The target is a sugar metabolism cluster protein from Halobacteria.

Target sequence: MDDVDVEVIRDRRRDFGDEIVRIRVLRVPESQKFPEGIKYAFHYGRKNGDDPIRRYDNHHGVHERHVGSNTEEIDFPGVETLLRKFITELPDHVSP

Starting binder sequence: SFIDETRRLGEEKEREAEAAIRADDPAAYQEAVRWFKRAIRRLNRLVRADPGNRGLRRLRQELVEAYIDIKDAGLYSPAIRELQ

All structures here are modeled, and the effects on binding are estimates that no experiment has tested.

## Round 1

With Ile68Ala + Tyr76Asp + Arg81Tyr, the binder is predicted to far outperform the starting design. Binder Tyr76 rests against target Arg22 and Arg24, whereas Asp76 forms salt bridges with both. Replacing Arg81 sacrifices a salt bridge to target Asp11 but removes a positive charge near Arg24. The smaller Ala68 keeps target Val28 and Phe34 and loses Pro29 and Lys39. Better charge matching plausibly explains the gain, although no mutation is isolated. This variant becomes the template, the best design so far, on which new mutations are made.

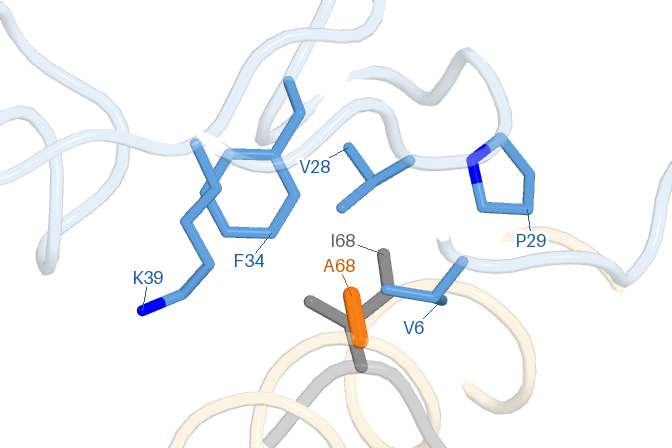
Ile68Ala near target Val28, Pro29 and Phe34, with the old side chain gray, the new one orange and target residues blue. Throughout, dashed lines are the polar contacts of just the one model drawn; some don't hold up in repeat predictions, and the text doesn't count them.

## Round 2

Lys37Arg + Ala68Ile brings essentially no predicted change from the template. Arg37, in the binder's second helix, leans more fully on target Val4, and Ile68, in the third, regains target Pro29. Binder Glu65 and Asp69 each lose a polar contact, perhaps offsetting the added packing. The template stays.

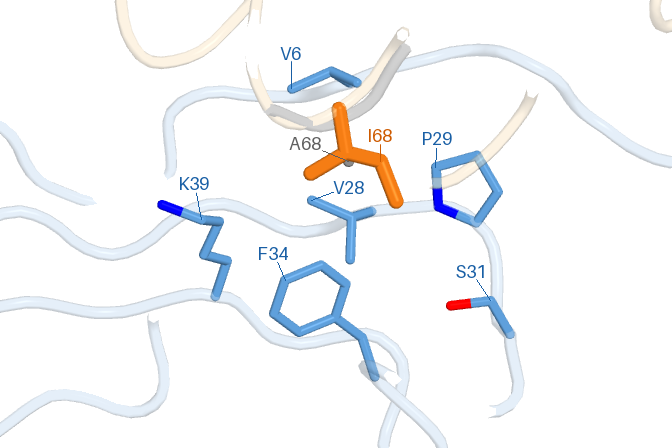
Ala68Ile beside target Val28, Pro29 and Phe34.

## Round 3

Modeled next is Gly52Asn + Ala68Glu + Leu75Ala, which appears to impair binding severely and is dropped. No reliable bound structure emerges, so only the old contacts offer clues. Binder Leu75 covers target Val8, Arg24 and Leu26, Ala68 meets target Val28 and Phe34, and the loop residue Gly52 has no consistent partner. Shrinking one hydrophobic contact and putting charge into another could both be costly.

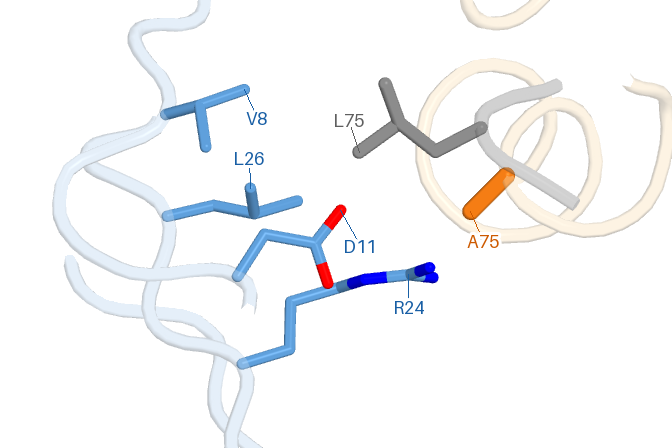
Leu75Ala, overlaid on the template's pose, near target Val8, Arg24 and Leu26.

## Round 4

The predicted affinity of Arg60Ile + Glu65Thr + Leu75Tyr falls sharply, and the template stands. In the template, Glu65 hydrogen-bonds to the target loop from Ser31 to Lys33, while Arg60 only grazes the target. The variant cannot be placed with confidence, but threonine may be too short for those bonds, and tyrosine may fit poorly in leucine's place.

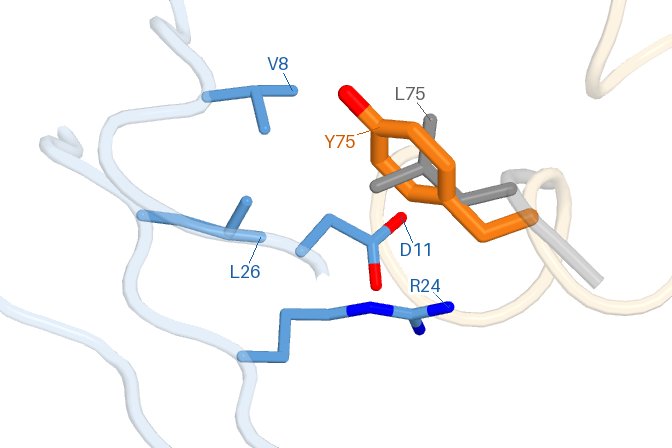
Leu75Tyr, overlaid on the template's pose, near target Val8, Arg24 and Leu26.

## Round 5

Set against the template, Arg60Thr + Tyr67Gln + Leu75Pro is a much weaker predicted binder and is discarded. Its placement is uncertain. The original Tyr67 hydrogen-bonds to the backbone of target Val4 and lies against Val6. Glutamine lacks that ring, and proline at 75 may distort the binder's third helix.

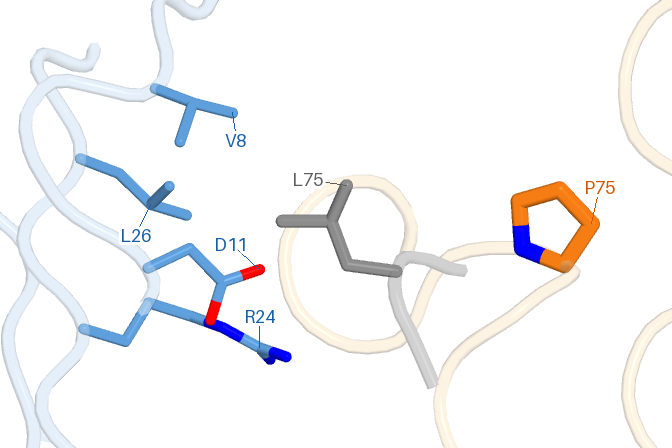
Leu75Pro, superimposed on the template's pose, by target Val8, Arg24 and Leu26.

## Round 6

With Arg60Trp + Glu65Arg + Asp76Glu, the binder is expected to fall far short of the template, which is retained. No dependable complex shows why. Arg65 might repel target Lys33, and the longer Glu76 might alter the salt bridges to target Arg22 and Arg24.

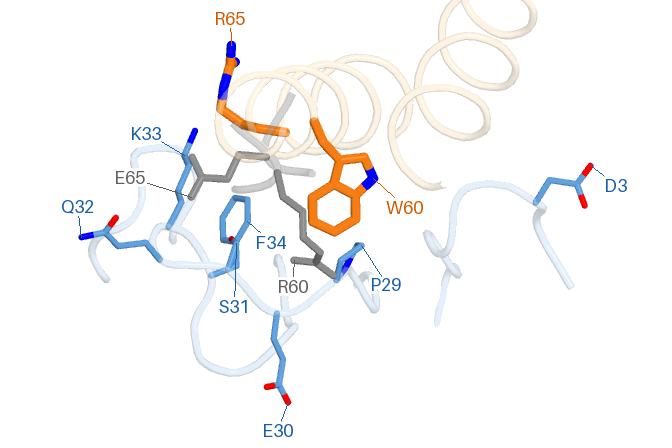
Glu65Arg and Arg60Trp with target Asp3, Glu30, Ser31 and Lys33.

## Round 7

Asp72Phe + Leu75Met + Asp76Glu is a large predicted regression and is not kept. Binder Phe72 spreads as far as target Tyr40, Ala41 and His59, Met75 retains leucine's partners, and Glu76 still pairs with both target arginines. Gone, however, are Asp72's salt bridges to target Arg24 and Lys39 and its backbone hydrogen bond to Arg24. Broader packing seems a poor substitute for these polar links.

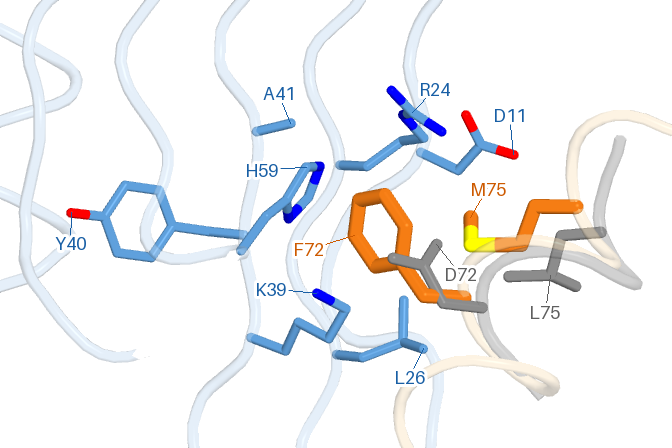
Asp72Phe and Leu75Met among target Arg24, Leu26, Lys39 and His59.

## Round 8

In the model, Arg41Lys + Asp72Glu appears to weaken binding greatly, so the template remains. Both mutations conserve charge, yet binder Lys41 loses the salt bridge to target Asp2, and Glu72 loses both polar links to target Arg24 while still pairing with Lys39. Binder Tyr67 also loses its hydrogen bond to target Val4. Side-chain length and shape probably matter along with charge.

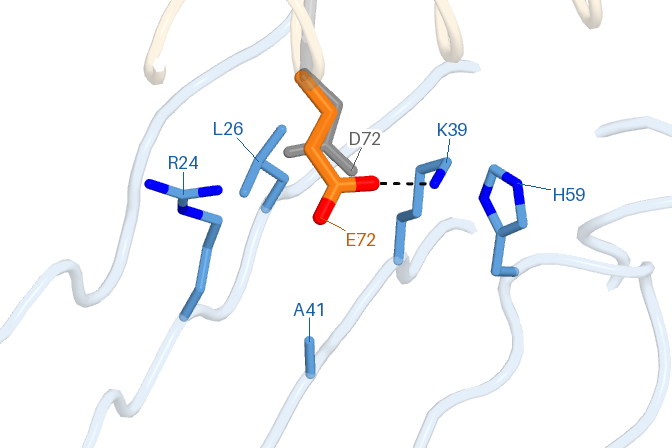
Asp72Glu facing target Arg24, Leu26 and Lys39.

## Round 9

The computed affinity of Gln61Glu + Ala68Ile increases, making it the new template. Binder Ile68 adds contact with target Pro29 and Lys39. Glu61 keeps its hydrogen bond to the backbone of target Gln32 and now also nestles against that residue. Nearby, binder Arg60 bonds to the backbone of target Glu30, and Glu65 trades target Ser31 for a salt bridge with Lys33. Since Ile68 brings no net gain alongside Arg37 in round 2, the benefit may come from Glu61 or from the combination.

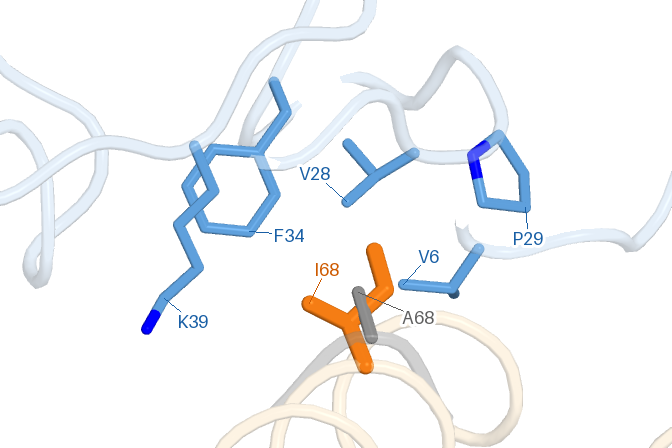
Ala68Ile with target Val28, Pro29, Phe34 and Lys39.

## Round 10

Compared with the template, Glu65Tyr + Asp76Trp is predicted to bind far more weakly and is set aside. Binder Tyr65 still touches target Lys33 and bonds to its backbone, but cannot pair with its charge. Trp76 merely rests on target Arg22, giving up the bridges to Arg22 and Arg24. As in round 1, acid seems to suit this basic patch better than an aromatic ring.

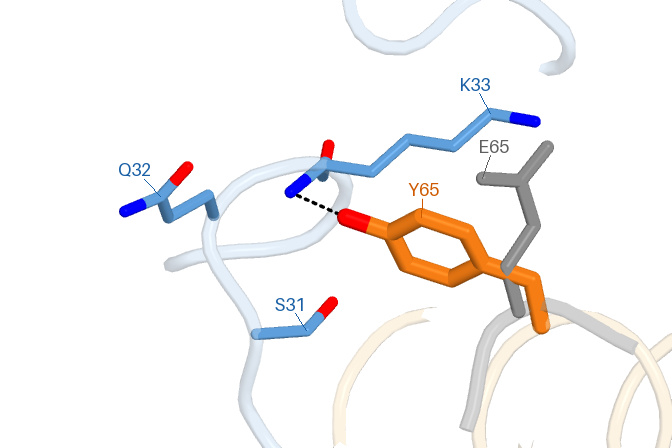
Glu65Tyr beside target Ser31, Gln32 and Lys33.

## Round 11

With Tyr67Trp + Ile68Gln, the binder is predicted to underperform by a wide margin, and neither mutation is kept. The model finds no convincing bound arrangement. Gln68 would bring a polar amide to target Val28, Pro29 and Phe34, while Trp67 lacks tyrosine's hydroxyl and may lose the bond to target Val4.

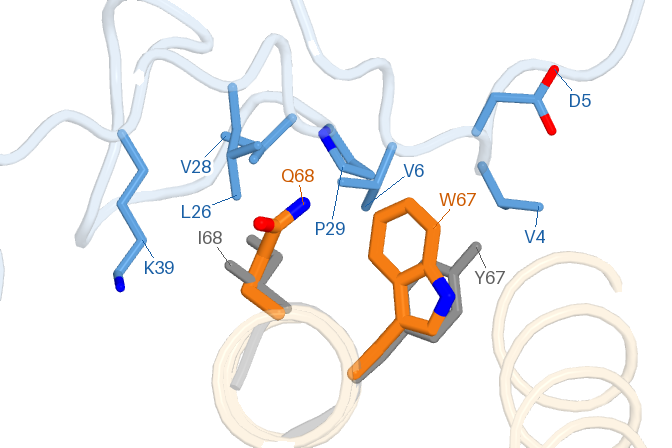
Ile68Gln and Tyr67Trp, overlaid on the template's pose, near target Val4, Val6, Val28 and Pro29.

## Round 12

Lys37Arg + Val64Leu yields no appreciable change in predicted binding, and the template stays. Binder Arg37 adds a salt bridge to target Asp2 and Leu64 settles against target Pro29, while Arg60 loses its bond to target Glu30. New contacts need not add up to a net gain.

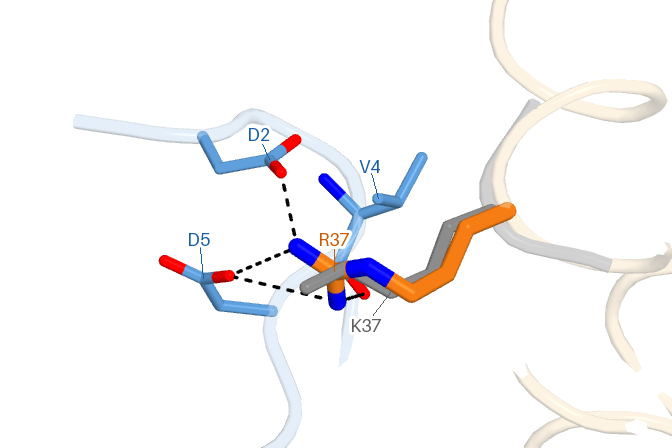
Lys37Arg near target Asp2, Val4 and Asp5.

## Round 13

Modeled here is Glu61Ala + Asp72Glu + Tyr81Asn, which appears to harm binding greatly and is rejected. Binder Ala61 lets go of target Ser31 and Gln32, Asn81 loses a faint contact with target Asp11, and Arg41 no longer pairs with target Asp2. Glu72 keeps both salt bridges this time, but again lacks the backbone hydrogen bond to target Arg24, a possible cause shared with rounds 7 and 8.

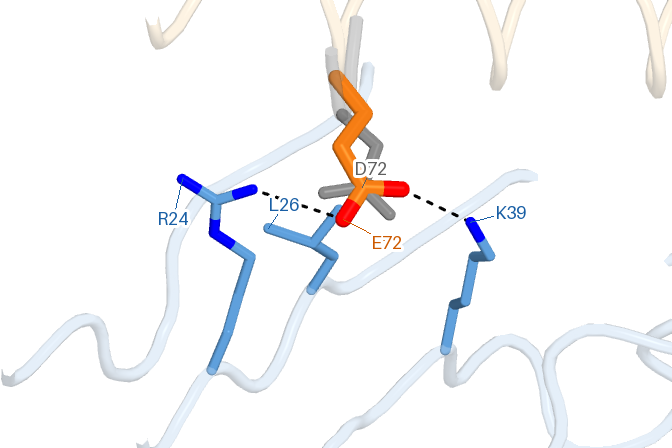
Asp72Glu beside target Arg24, Leu26 and Lys39.

## Round 14

Expected affinity drops steeply for Tyr67Ile + Ile68Arg + Lys71Arg, leaving the template in place. With no trustworthy pose, the explanation is tentative. Ile67 has no side-chain group to hydrogen-bond with target Val4, and Arg68 would put positive charge on a hydrophobic patch beside target Lys39. The effect of replacing Lys71, which lies on target Val6, is unclear.

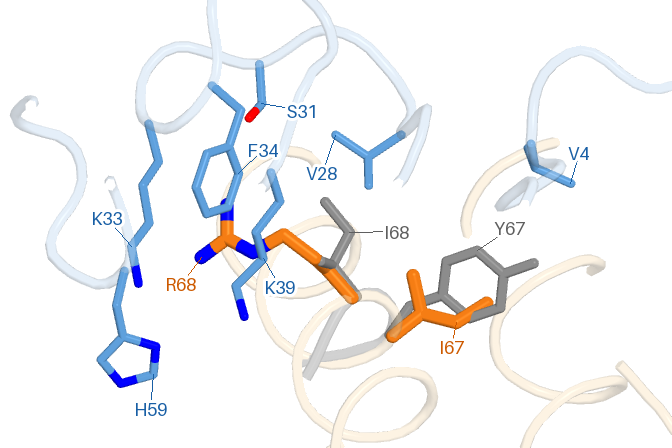
Ile68Arg and Tyr67Ile, superimposed on the template's pose, near target Val4, Val28, Phe34 and Lys39.

## Round 15

Set against the template, Lys37Glu + Glu65Asp is a roughly equivalent predicted binder and is not adopted. Binder Glu37 loses the salt bridge to target Asp5, but Asp65 preserves the one to target Lys33, and binder Asp69 gains one with target Lys39. Position 37 seems to tolerate even charge reversal in this setting.

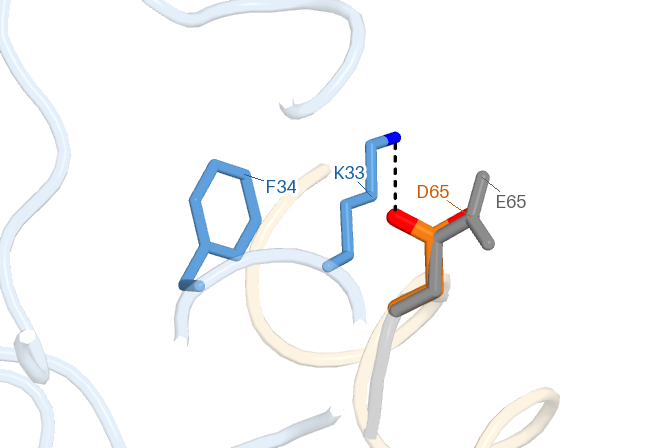
Glu65Asp next to target Lys33 and Phe34.

## Round 16

With Ile40Val + Leu75Ser, the binder is predicted to perform far below the template, which is retained. Binder Val40 still touches target Val4, whereas Ser75 exchanges packing against target Val8 and Arg24 for hydrogen bonds to Asp11 and Arg13. Binder Lys37, Arg41 and Arg60 each lose a contact too. The new hydrogen bonds apparently do not repay these losses.

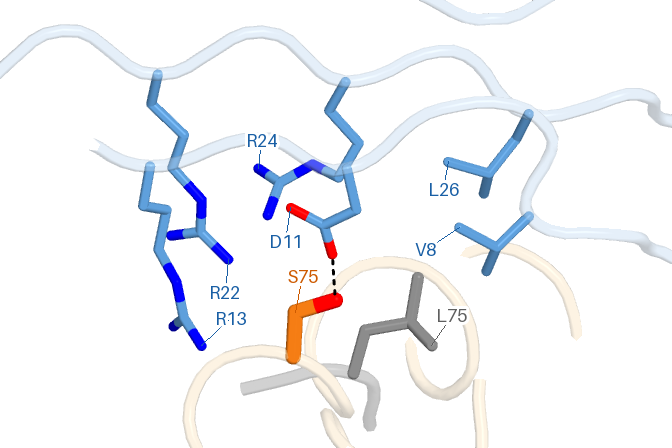
Leu75Ser among target Val8, Asp11, Arg13 and Arg24.

## What the predictions favor

The best design overall comes from round 9 and is predicted to bind far better than the start. It carries Gln61Glu + Tyr76Asp + Arg81Tyr, with Ile68 restored.

Final binder sequence: SFIDETRRLGEEKEREAEAAIRADDPAAYQEAVRWFKRAIRRLNRLVRADPGNRGLRRLREELVEAYIDIKDAGLDSPAIYELQ

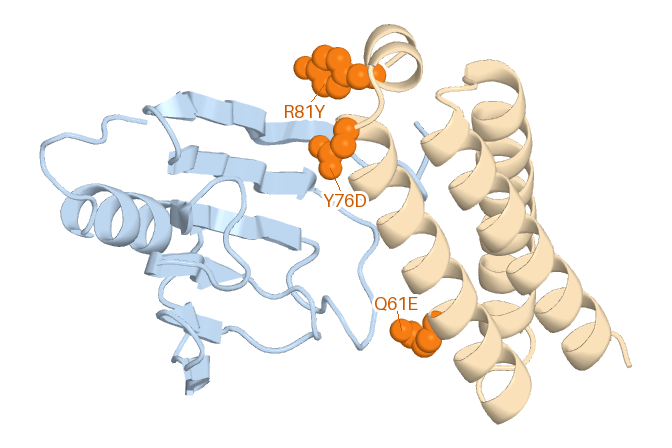
The final complex, with the target pale blue, the binder pale orange and side chains that differ from the start as orange spheres.

The predictions favor a binder whose third helix combines acidic and hydrophobic side chains, although mutations made in groups leave each position's role an inference. Asp72 and Asp76 answer the basic patch of target Arg22, Arg24 and Lys39. Glu61 and an acid at 65 hold the target loop from Ser31 to Lys33. A nonpolar residue at 68 covers target Val28 and Phe34, Leu75 covers target Val8, and Tyr67 bonds to the backbone of target Val4. From the second helix, Ile40 and Arg41 also meet Val4, with Arg41 bridging to target Asp2, while position 37 is permissive.

The predictions disfavor variants that replace the acids with aromatics, lengthen Asp72, put polar or charged residues at 68, or substitute Tyr67 or Leu75, even when new contacts appear in exchange.